A tryptophan in a loop marks this site on the PPOX class F420-dependent oxidoreductase. With a tyrosine, a proline, a valine and a methionine, it forms a hydrophobic surface bordered by charged residues.

Target sequence: MASIPESFHDLFERETYAHFATVMPDGTPQVTPVWVDYDVEADRVLVNTARGRRKEQNASRDPKVGLSMVDPDDPYRFVSVRGEVDELTEEGAVEHINELARRYMDAEEYPGLDEEEGARVQIRIRPDDVAAGGAD

Starting minibinder, 67 residues: QRLRFDRSGNDTAEQIEELLQYAIEHLSLAALQQAARQFKKRKADDGEIEEVLQSLLLEAIHAIFND

A model of the two together, with the target as the first chain:
């Protein structure tokens, strides 16, 4: 059982961009930038996306995922997670993307939600292996 | 004098716009990240300008996150 070290929780409270790796149908990795969050009480790394997007389809099919993030103010300070998706849920996903929009965009809500084709979904990731390094 | 440099007046909004356009055109996460930081530090002074910058930020996110 691994959790994010408390001294690195600040990276999940700022506008840190993460690279999120999912498994394609052919077994190869796909990696894209994402906004990221951490539910400390549940010990879950959170990614918000929408139904029909490639990362959502990959994570729905194969729960094995990876995520890496670097402190935007210190390129040598990082958190790296290997884990499994244990929930993909629409419940609370709109509220969550609005919270992320406040953090990353300084917007009260995520613009253009009603123009999106797929429903918002929260990907909840159980961290199985955590590496964190750099100044704490 | 160059558009990538800080200037007085509405220069911060213009710099954010240029960073976002660059981020969209070149799929630059670094430019997006820098623009987002400058956007968060900027005090809202005009709702119309704010809406334009938010729209560009969203467009850059969609382009770079490849969703």
């Amino acid at each position: 059982m691994a959790s994010i070290p408390e001294s690195f929780h600040d990276l999940f409270e700022r506008e840190t961009y993460a690279h999120f790796a999912t498994v394609m149908p052919d077994g190869t990795p796909q990696v894209t930038p994402v906004w990221v969050d951490y539910d400390v009480e549940a010990d879950r790394v959170l990614v918000n996306t929408a139904r029909g997007r490639r990362k959502e389809q990959n994570a729905s099919r194969d729960p094995k995922v990876g995520l890496s993030m670097v402190d935007p103010d210190d390129p040598y300070r990082f958190v790296s997670v290997r884990g499994e998706v244990d929930e993909l849920t629409e419940e609370g996903a709109v509220e969550h993307i609005n919270e992320l929009a406040r953090r990353y965009m300084d917007a009260e809500e995520y613009p253009g939600l009603d123009e999106e084709e797929g429903a918002r979904v929260q990907i909840r990731i159980r961290p199985d292996d955590v590496a964190a390094g750099g100044a704490d | 004098q160059r558009l990538r440099f800080d200037r007085s007046g509405n220069d911060t909004a213009e710099q954010i716009e240029e960073l976002l356009q660059y981020a969209i055109e070149h799929l630059s996460l670094a430019a997006l990240q820098q623009a987002a930081r400058q956007f968060k530090k900027r005090k809202a002074d005009d709702g119309e300008i704010e809406e334009v910058l938010q729209s560009l930020l969203l467009e850059a996110i969609h382009a770079i996150f490849n969703d």

The binder's second and third helices lay across target Tyr17, Trp35 and Met105, while its C-terminal tail reached target Arg53 and Lys55. Each variant was made from, and compared with, the best design so far, called the template. All structures and binding effects here were computed, and only experiments could confirm them.

## Variant 1: position 27

With p.Leu27Lys, predicted affinity rose. Neither side chain at this loop position held a lasting contact with the target, but binder Lys40 and Lys43 newly met target Asp106, Lys43 hydrogen-bonding to its backbone. The benefit was presumably indirect, and this variant became the template.

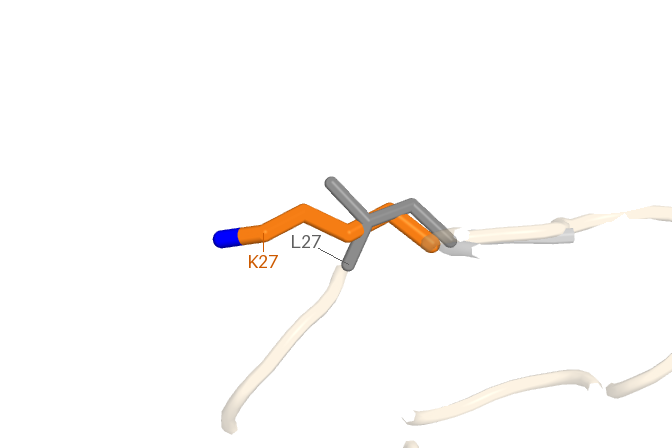
The p.Leu27Lys edit, old side chain gray and new orange, with no target residue (blue in other close-ups) near enough to draw. These views use one predicted model apiece and draw its polar contacts as dashes; some don't hold up in repeat predictions, and the text doesn't count them.

## Variant 2: positions 43 and 58

The pair p.Lys43Gly and p.Leu58Tyr underperformed badly in silico. Binder Lys43 had bonded to target Asp106, and Leu58 had rested against target Tyr110 and Pro111; now no reliable complex emerged. Glycine may have loosened helix 2, or tyrosine crowded the helix 3 interface, but the effects could not be separated.

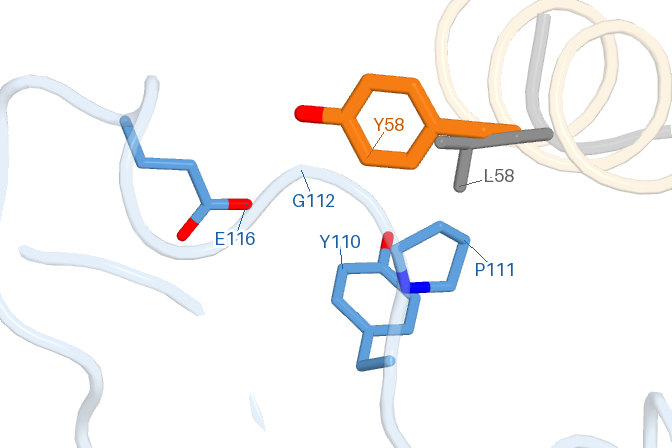
The p.Leu58Tyr edit beside target Tyr110, Pro111, Gly112 and Glu116.

## Variant 3: position 33

Predicted affinity fell sharply after p.Gln33Met in helix 2. Glutamine had leaned on target Tyr17, whereas the methionine variant could not be placed with confidence. Methionine usually suits an aromatic neighbor, so the contacts offered no explanation.

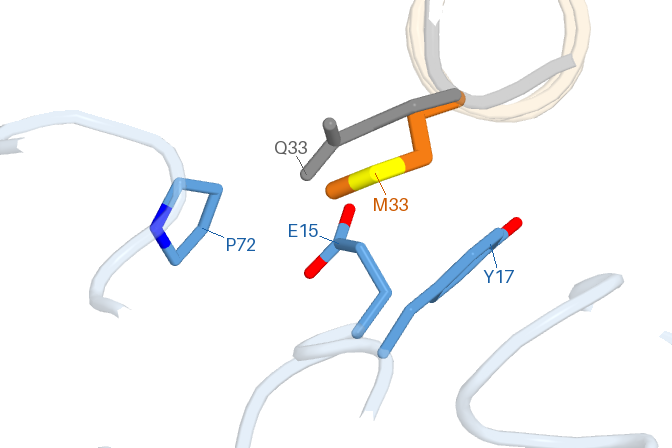
The p.Gln33Met variant laid onto the template's pose, with target Glu15, Tyr17 and Pro72.

## Variant 4: position 61

Shortening a helix 3 side chain through p.Ile61Val made predicted affinity fall. Isoleucine had spanned target Trp35 and Met105, while valine reached only Trp35, probably leaving the space underfilled. A new contact between binder Gln33 and target Pro72 did not compensate.

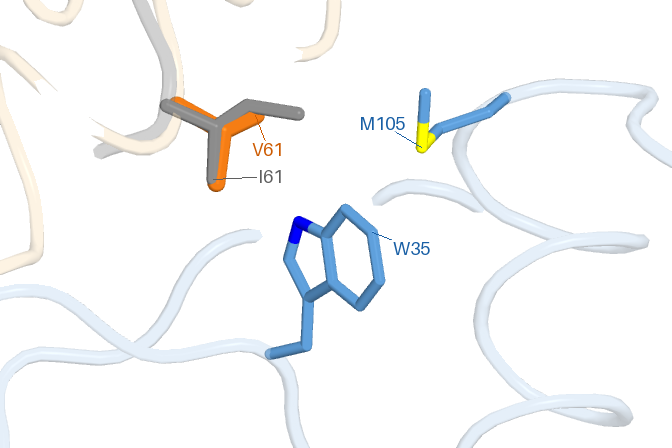
The p.Ile61Val edit with target Trp35 and Met105.

## Variant 5: positions 54 and 67

Combining p.Gln54Ile with p.Asp67Asn sent predicted affinity steeply down. In the template, Gln54 of helix 3 touched target Pro111, and terminal Asp67 met target Thr32 and formed a salt bridge with Lys55. The variant had no dependable binding position, and neither edit could be blamed alone.

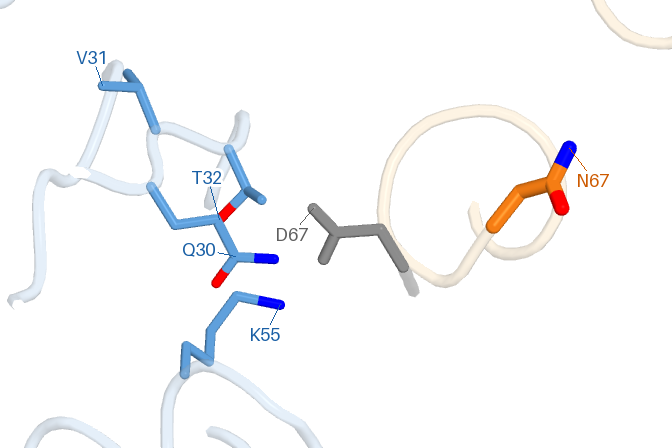
The p.Asp67Asn edit laid onto the template's pose, near target Gln30, Val31, Thr32 and Lys55.

## Variant 6: position 61

The p.Ile61Phe variant underperformed by a wide margin in silico. Isoleucine's fit against target Trp35 and Met105 gave way to an uncertain complex. The rigid ring was probably too bulky, which, alongside the valine result, suggested a narrow size tolerance.

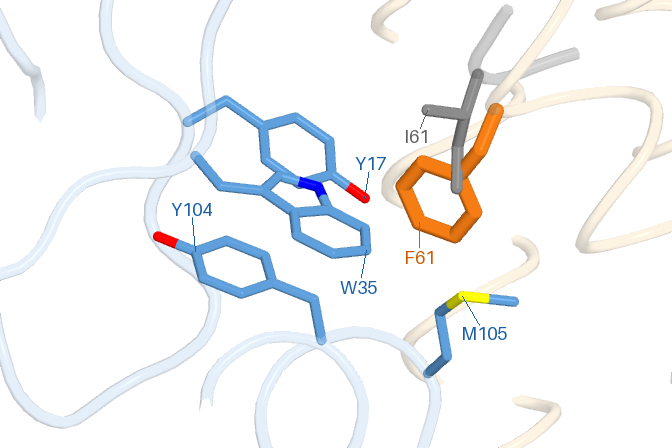
The p.Ile61Phe edit among target Tyr17, Trp35, Tyr104 and Met105.

## Variant 7: position 57

After p.Leu57Met in helix 3, predicted affinity fell. Methionine still touched target Met105, but target Asp106 lost its contact with binder Lys40 and its hydrogen bond from Lys43, while gaining binder Phe39. The longer side chain may have nudged helix 2; relief of a like-charge approach between binder Arg37 and target Arg14 was apparently not enough.

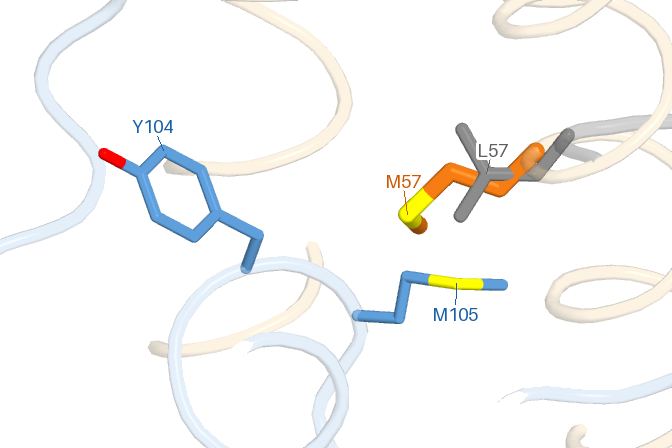
The p.Leu57Met edit beside target Tyr104 and Met105.

## Variant 8: position 62

Another helix 3 edit, p.His62Met, underperformed in silico. Histidine had hydrogen-bonded to target Tyr110, which methionine only grazed, and binder Ile64 also parted from target Pro33. Losing the polar bond was a plausible cause.

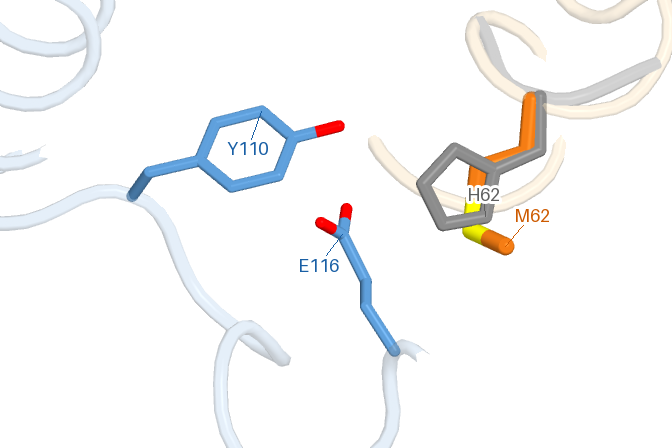
The p.His62Met edit with target Tyr110 and Glu116.

## Variant 9: position 65

At the end of helix 3, p.Phe65Met outperformed the template in silico and was carried forward. Like phenylalanine, methionine nestled against target Tyr17, Pro33, Val34 and Trp35, its backbone hydrogen-bonding to Lys55. Binder Ile64 lost its hold on target Pro33, so added contacts did not explain the gain; a flexible chain may simply have fitted better.

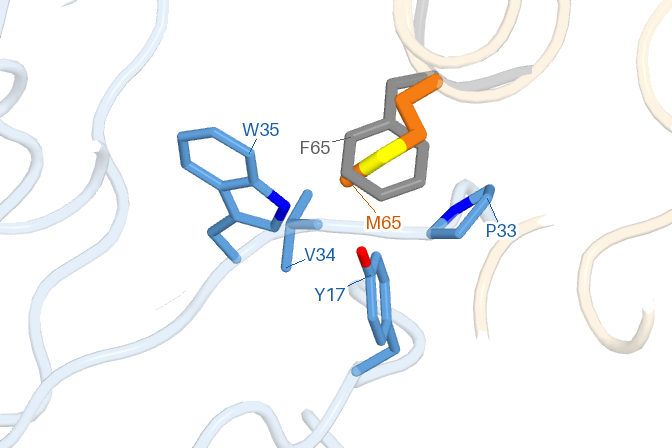
The p.Phe65Met edit against target Tyr17, Pro33, Val34 and Trp35.

## Variant 10: position 67

Predicted affinity fell with p.Asp67Glu. Aspartate had lain against target Thr32, Arg54 and Lys55, hydrogen-bonded to Gln30 and the Lys55 backbone, and formed a salt bridge with Lys55. Glutamate kept only the Thr32 contact. The charge was unchanged, so the extra methylene probably misplaced the carboxylate.

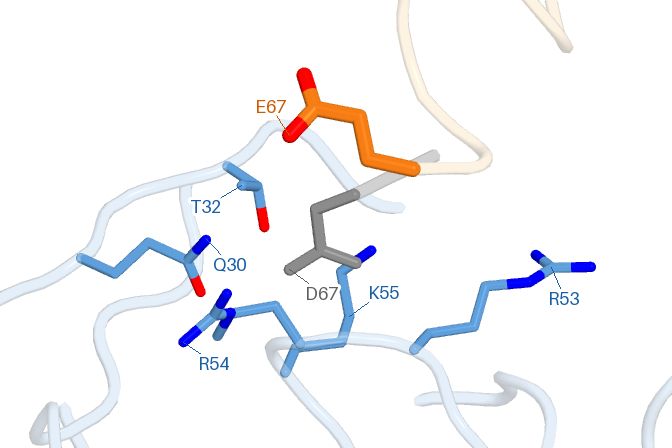
The p.Asp67Glu edit with target Gln30, Thr32, Arg53, Arg54 and Lys55.

## Variant 11: position 42

In helix 2, p.Arg42Asn underperformed in silico. Neither residue steadily engaged the target. Binder Lys43 gained a salt bridge with target Asp106, while binder Lys40 left target Glu15. Asparagine's poor helix propensity may have mattered, though the contacts gave no clear answer.

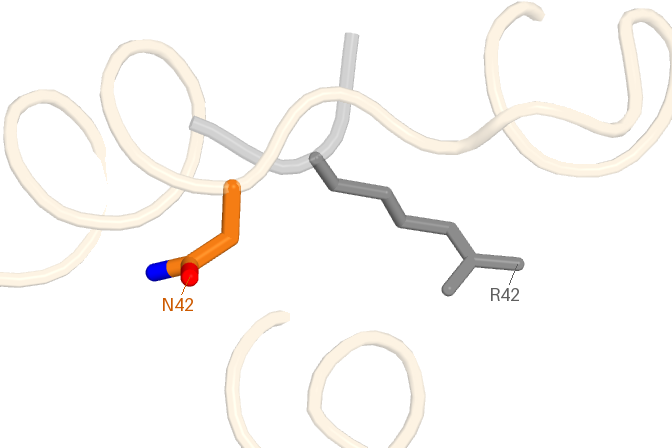
The p.Arg42Asn edit, with no target residue near enough to draw.

## Variant 12: positions 64 and 65

Together, p.Ile64Lys and p.Met65His caused a large fall in predicted affinity. Binder Ile64 had only brushed target Pro33, whereas Met65 had covered the patch around target Tyr17 and Trp35. No trustworthy arrangement remained. Polar groups probably suited this hydrophobic surface poorly, though neither edit was tested alone.

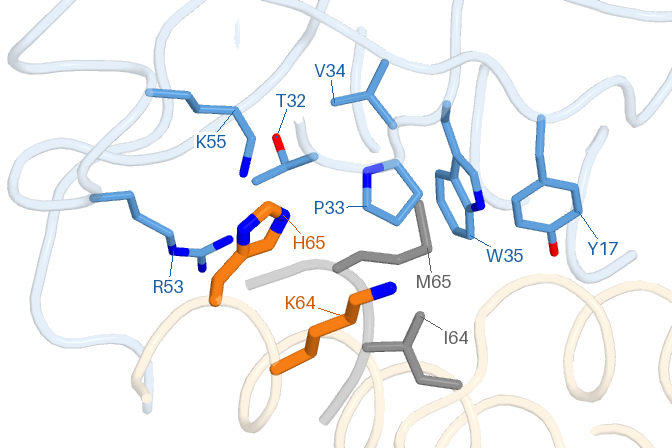
The p.Ile64Lys and p.Met65His edits laid onto the template's pose, near target Tyr17, Pro33, Val34 and Trp35.

## Variant 13: positions 39 and 67

Pairing p.Phe39Tyr with p.Asp67Gln left predicted affinity about level, and the template stayed. Either ring at binder position 39 merely skimmed target Met105. Gln67 lost the salt bridge and the bond to target Gln30, but touched Thr32 and made backbone-to-backbone hydrogen bonds with target Arg54 and Lys55, which may have compensated.

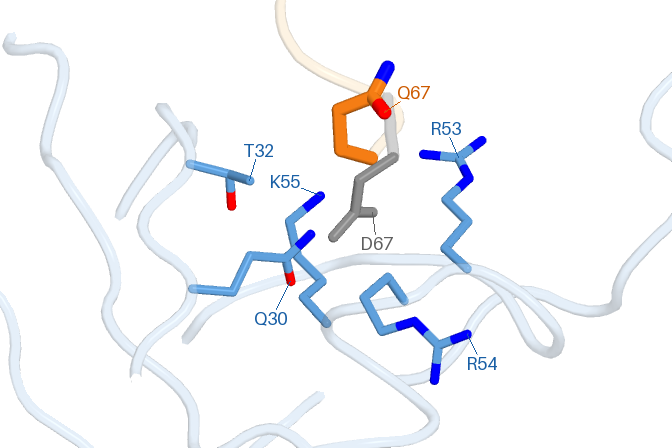
The p.Asp67Gln edit beside target Gln30, Thr32, Arg53, Arg54 and Lys55.

## Variant 14: positions 11 and 13

The variant carrying p.Asp11Phe in a loop and p.Ala13Pro in helix 1 underperformed in silico. Neither position had a persistent target contact before or after. Binder Phe39 settled onto target Met105, and binder Lys40 lost touch with target Glu15. A disturbance of the binder's own fold was one possible reason.

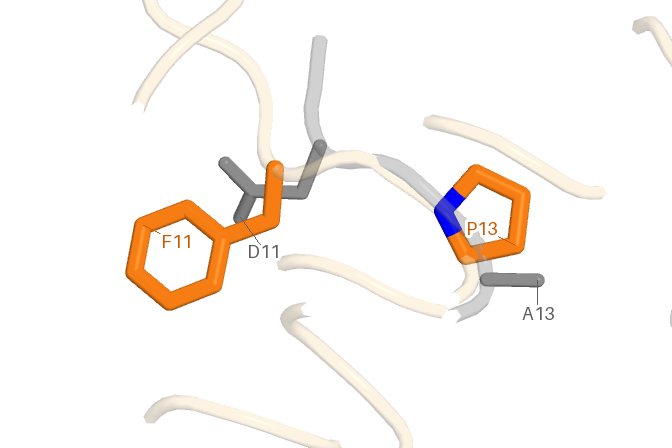
The p.Asp11Phe and p.Ala13Pro edits, with no target residue within drawing range.

## Variant 15: position 67

With p.Asp67Tyr, predicted affinity fell a long way. The residue abandoned aspartate's network around target Lys55 for target Val34, Trp35, Asn48 and Ile97. It bonded to the Asn48 backbone and, through its own backbone, to target Arg53 and Arg120. The ring probably could not fit the original polar niche, and its new contacts seemed a poor substitute.

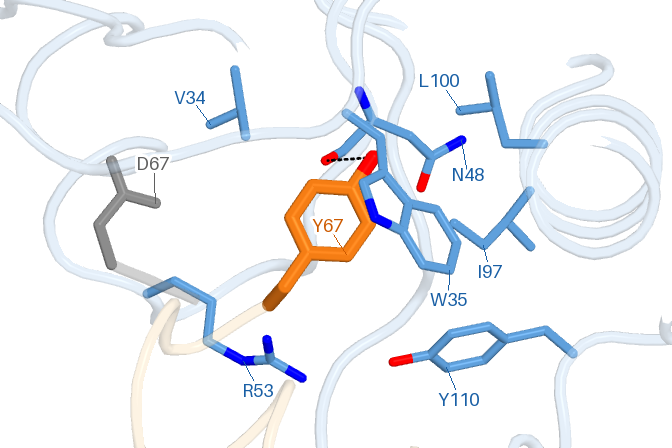
The p.Asp67Tyr edit, with the old binder laid onto the new pose, near target Val34, Trp35, Asn48, Arg53 and Ile97.

## Variant 16: position 57

Adding a charge through p.Leu57Lys underperformed severely in silico. Lysine exchanged leucine's hydrophobic contact with target Met105 for a hydrogen bond to the target Tyr104 backbone. Binder Leu29, Arg37 and Lys40 lost their respective links to target Pro33, Asp73 and Arg103, suggesting that the disruption spread to helix 2.

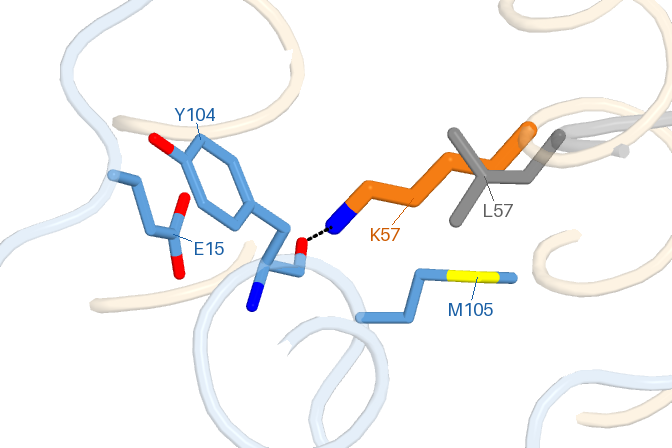
The p.Leu57Lys edit with target Glu15, Tyr104 and Met105.

## Variant 17: positions 33 and 34

Predicted affinity rose when p.Gln33Met came with p.Gln34Leu, and both entered the template. Met33 lay against target Tyr17 as glutamine had, and binder position 34 remained without a stable target contact. Leucine may have steadied helix 2, but the contacts did not explain the contrast with variant 3. That variant had also lacked binder Met65, so Leu34 could not take sole credit.

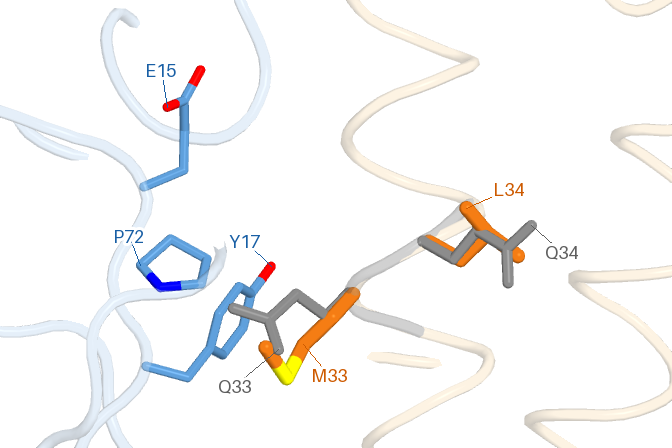
The p.Gln33Met and p.Gln34Leu edits near target Glu15, Tyr17 and Pro72.

## Variant 18: position 67

On its own, p.Asp67Gln roughly matched the template in silico and was not retained. Aspartate's side-chain network, including the salt bridge, gave way to hydrogen bonds from the binder's backbone to target Lys55. The negative charge therefore seemed dispensable, provided the tail stayed anchored there.

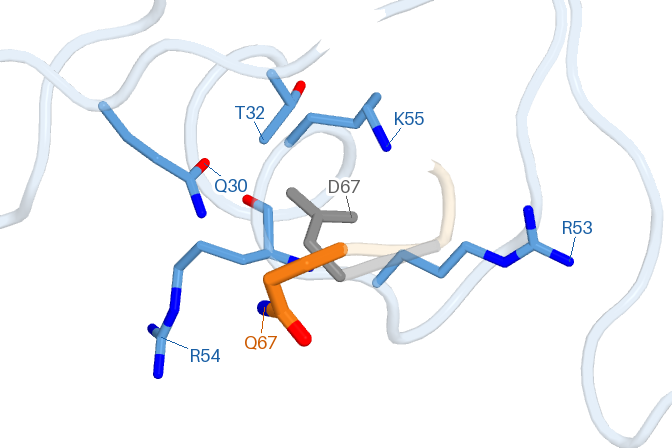
The p.Asp67Gln edit among target Gln30, Thr32, Arg53, Arg54 and Lys55.

## The resulting design

Variant 17 was the best overall. Carrying p.Leu27Lys, p.Gln33Met, p.Gln34Leu and p.Phe65Met, it far outperformed the starting design in silico and had a confidently predicted interface.

Final sequence: QRLRFDRSGNDTAEQIEELLQYAIEHKSLAALMLAARQFKKRKADDGEIEEVLQSLLLEAIHAIMND

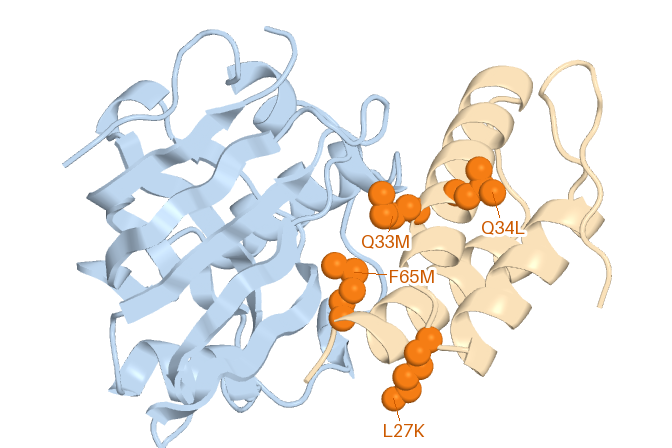
The final complex, target pale blue and binder pale orange, with side chains that differ from the start as orange spheres.

The predictions favored a closely sized hydrophobic face on binder helix 3: Leu57 against target Met105, Ile61 spanning target Trp35 and Met105, and Met65 over target Tyr17, Pro33, Val34 and Trp35. Binder Leu58 extended that face to target Tyr110 and Pro111. Histidine was preferred to methionine at binder position 62, although its hydrogen bond was absent from the final interface.

On helix 2, binder Leu29 and Met33 covered target Tyr17, the methionine being favored only alongside Leu34 and Met65. Basic residues met the target's acidic rim: binder Arg37 at Asp73, Lys40 at Glu15, and Lys43 at Asp106. At the tail, the predictions favored aspartate or glutamine at position 67, held against target Lys55.

They argued against glutamate or tyrosine at that terminus, a smaller or aromatic residue at binder position 61, and methionine or lysine at 57. Paired edits also cautioned against making 64 and 65 polar. Variants that put glycine, proline or asparagine into a helix all underperformed in silico, so the predictions appeared to favor helix-forming residues even away from the interface.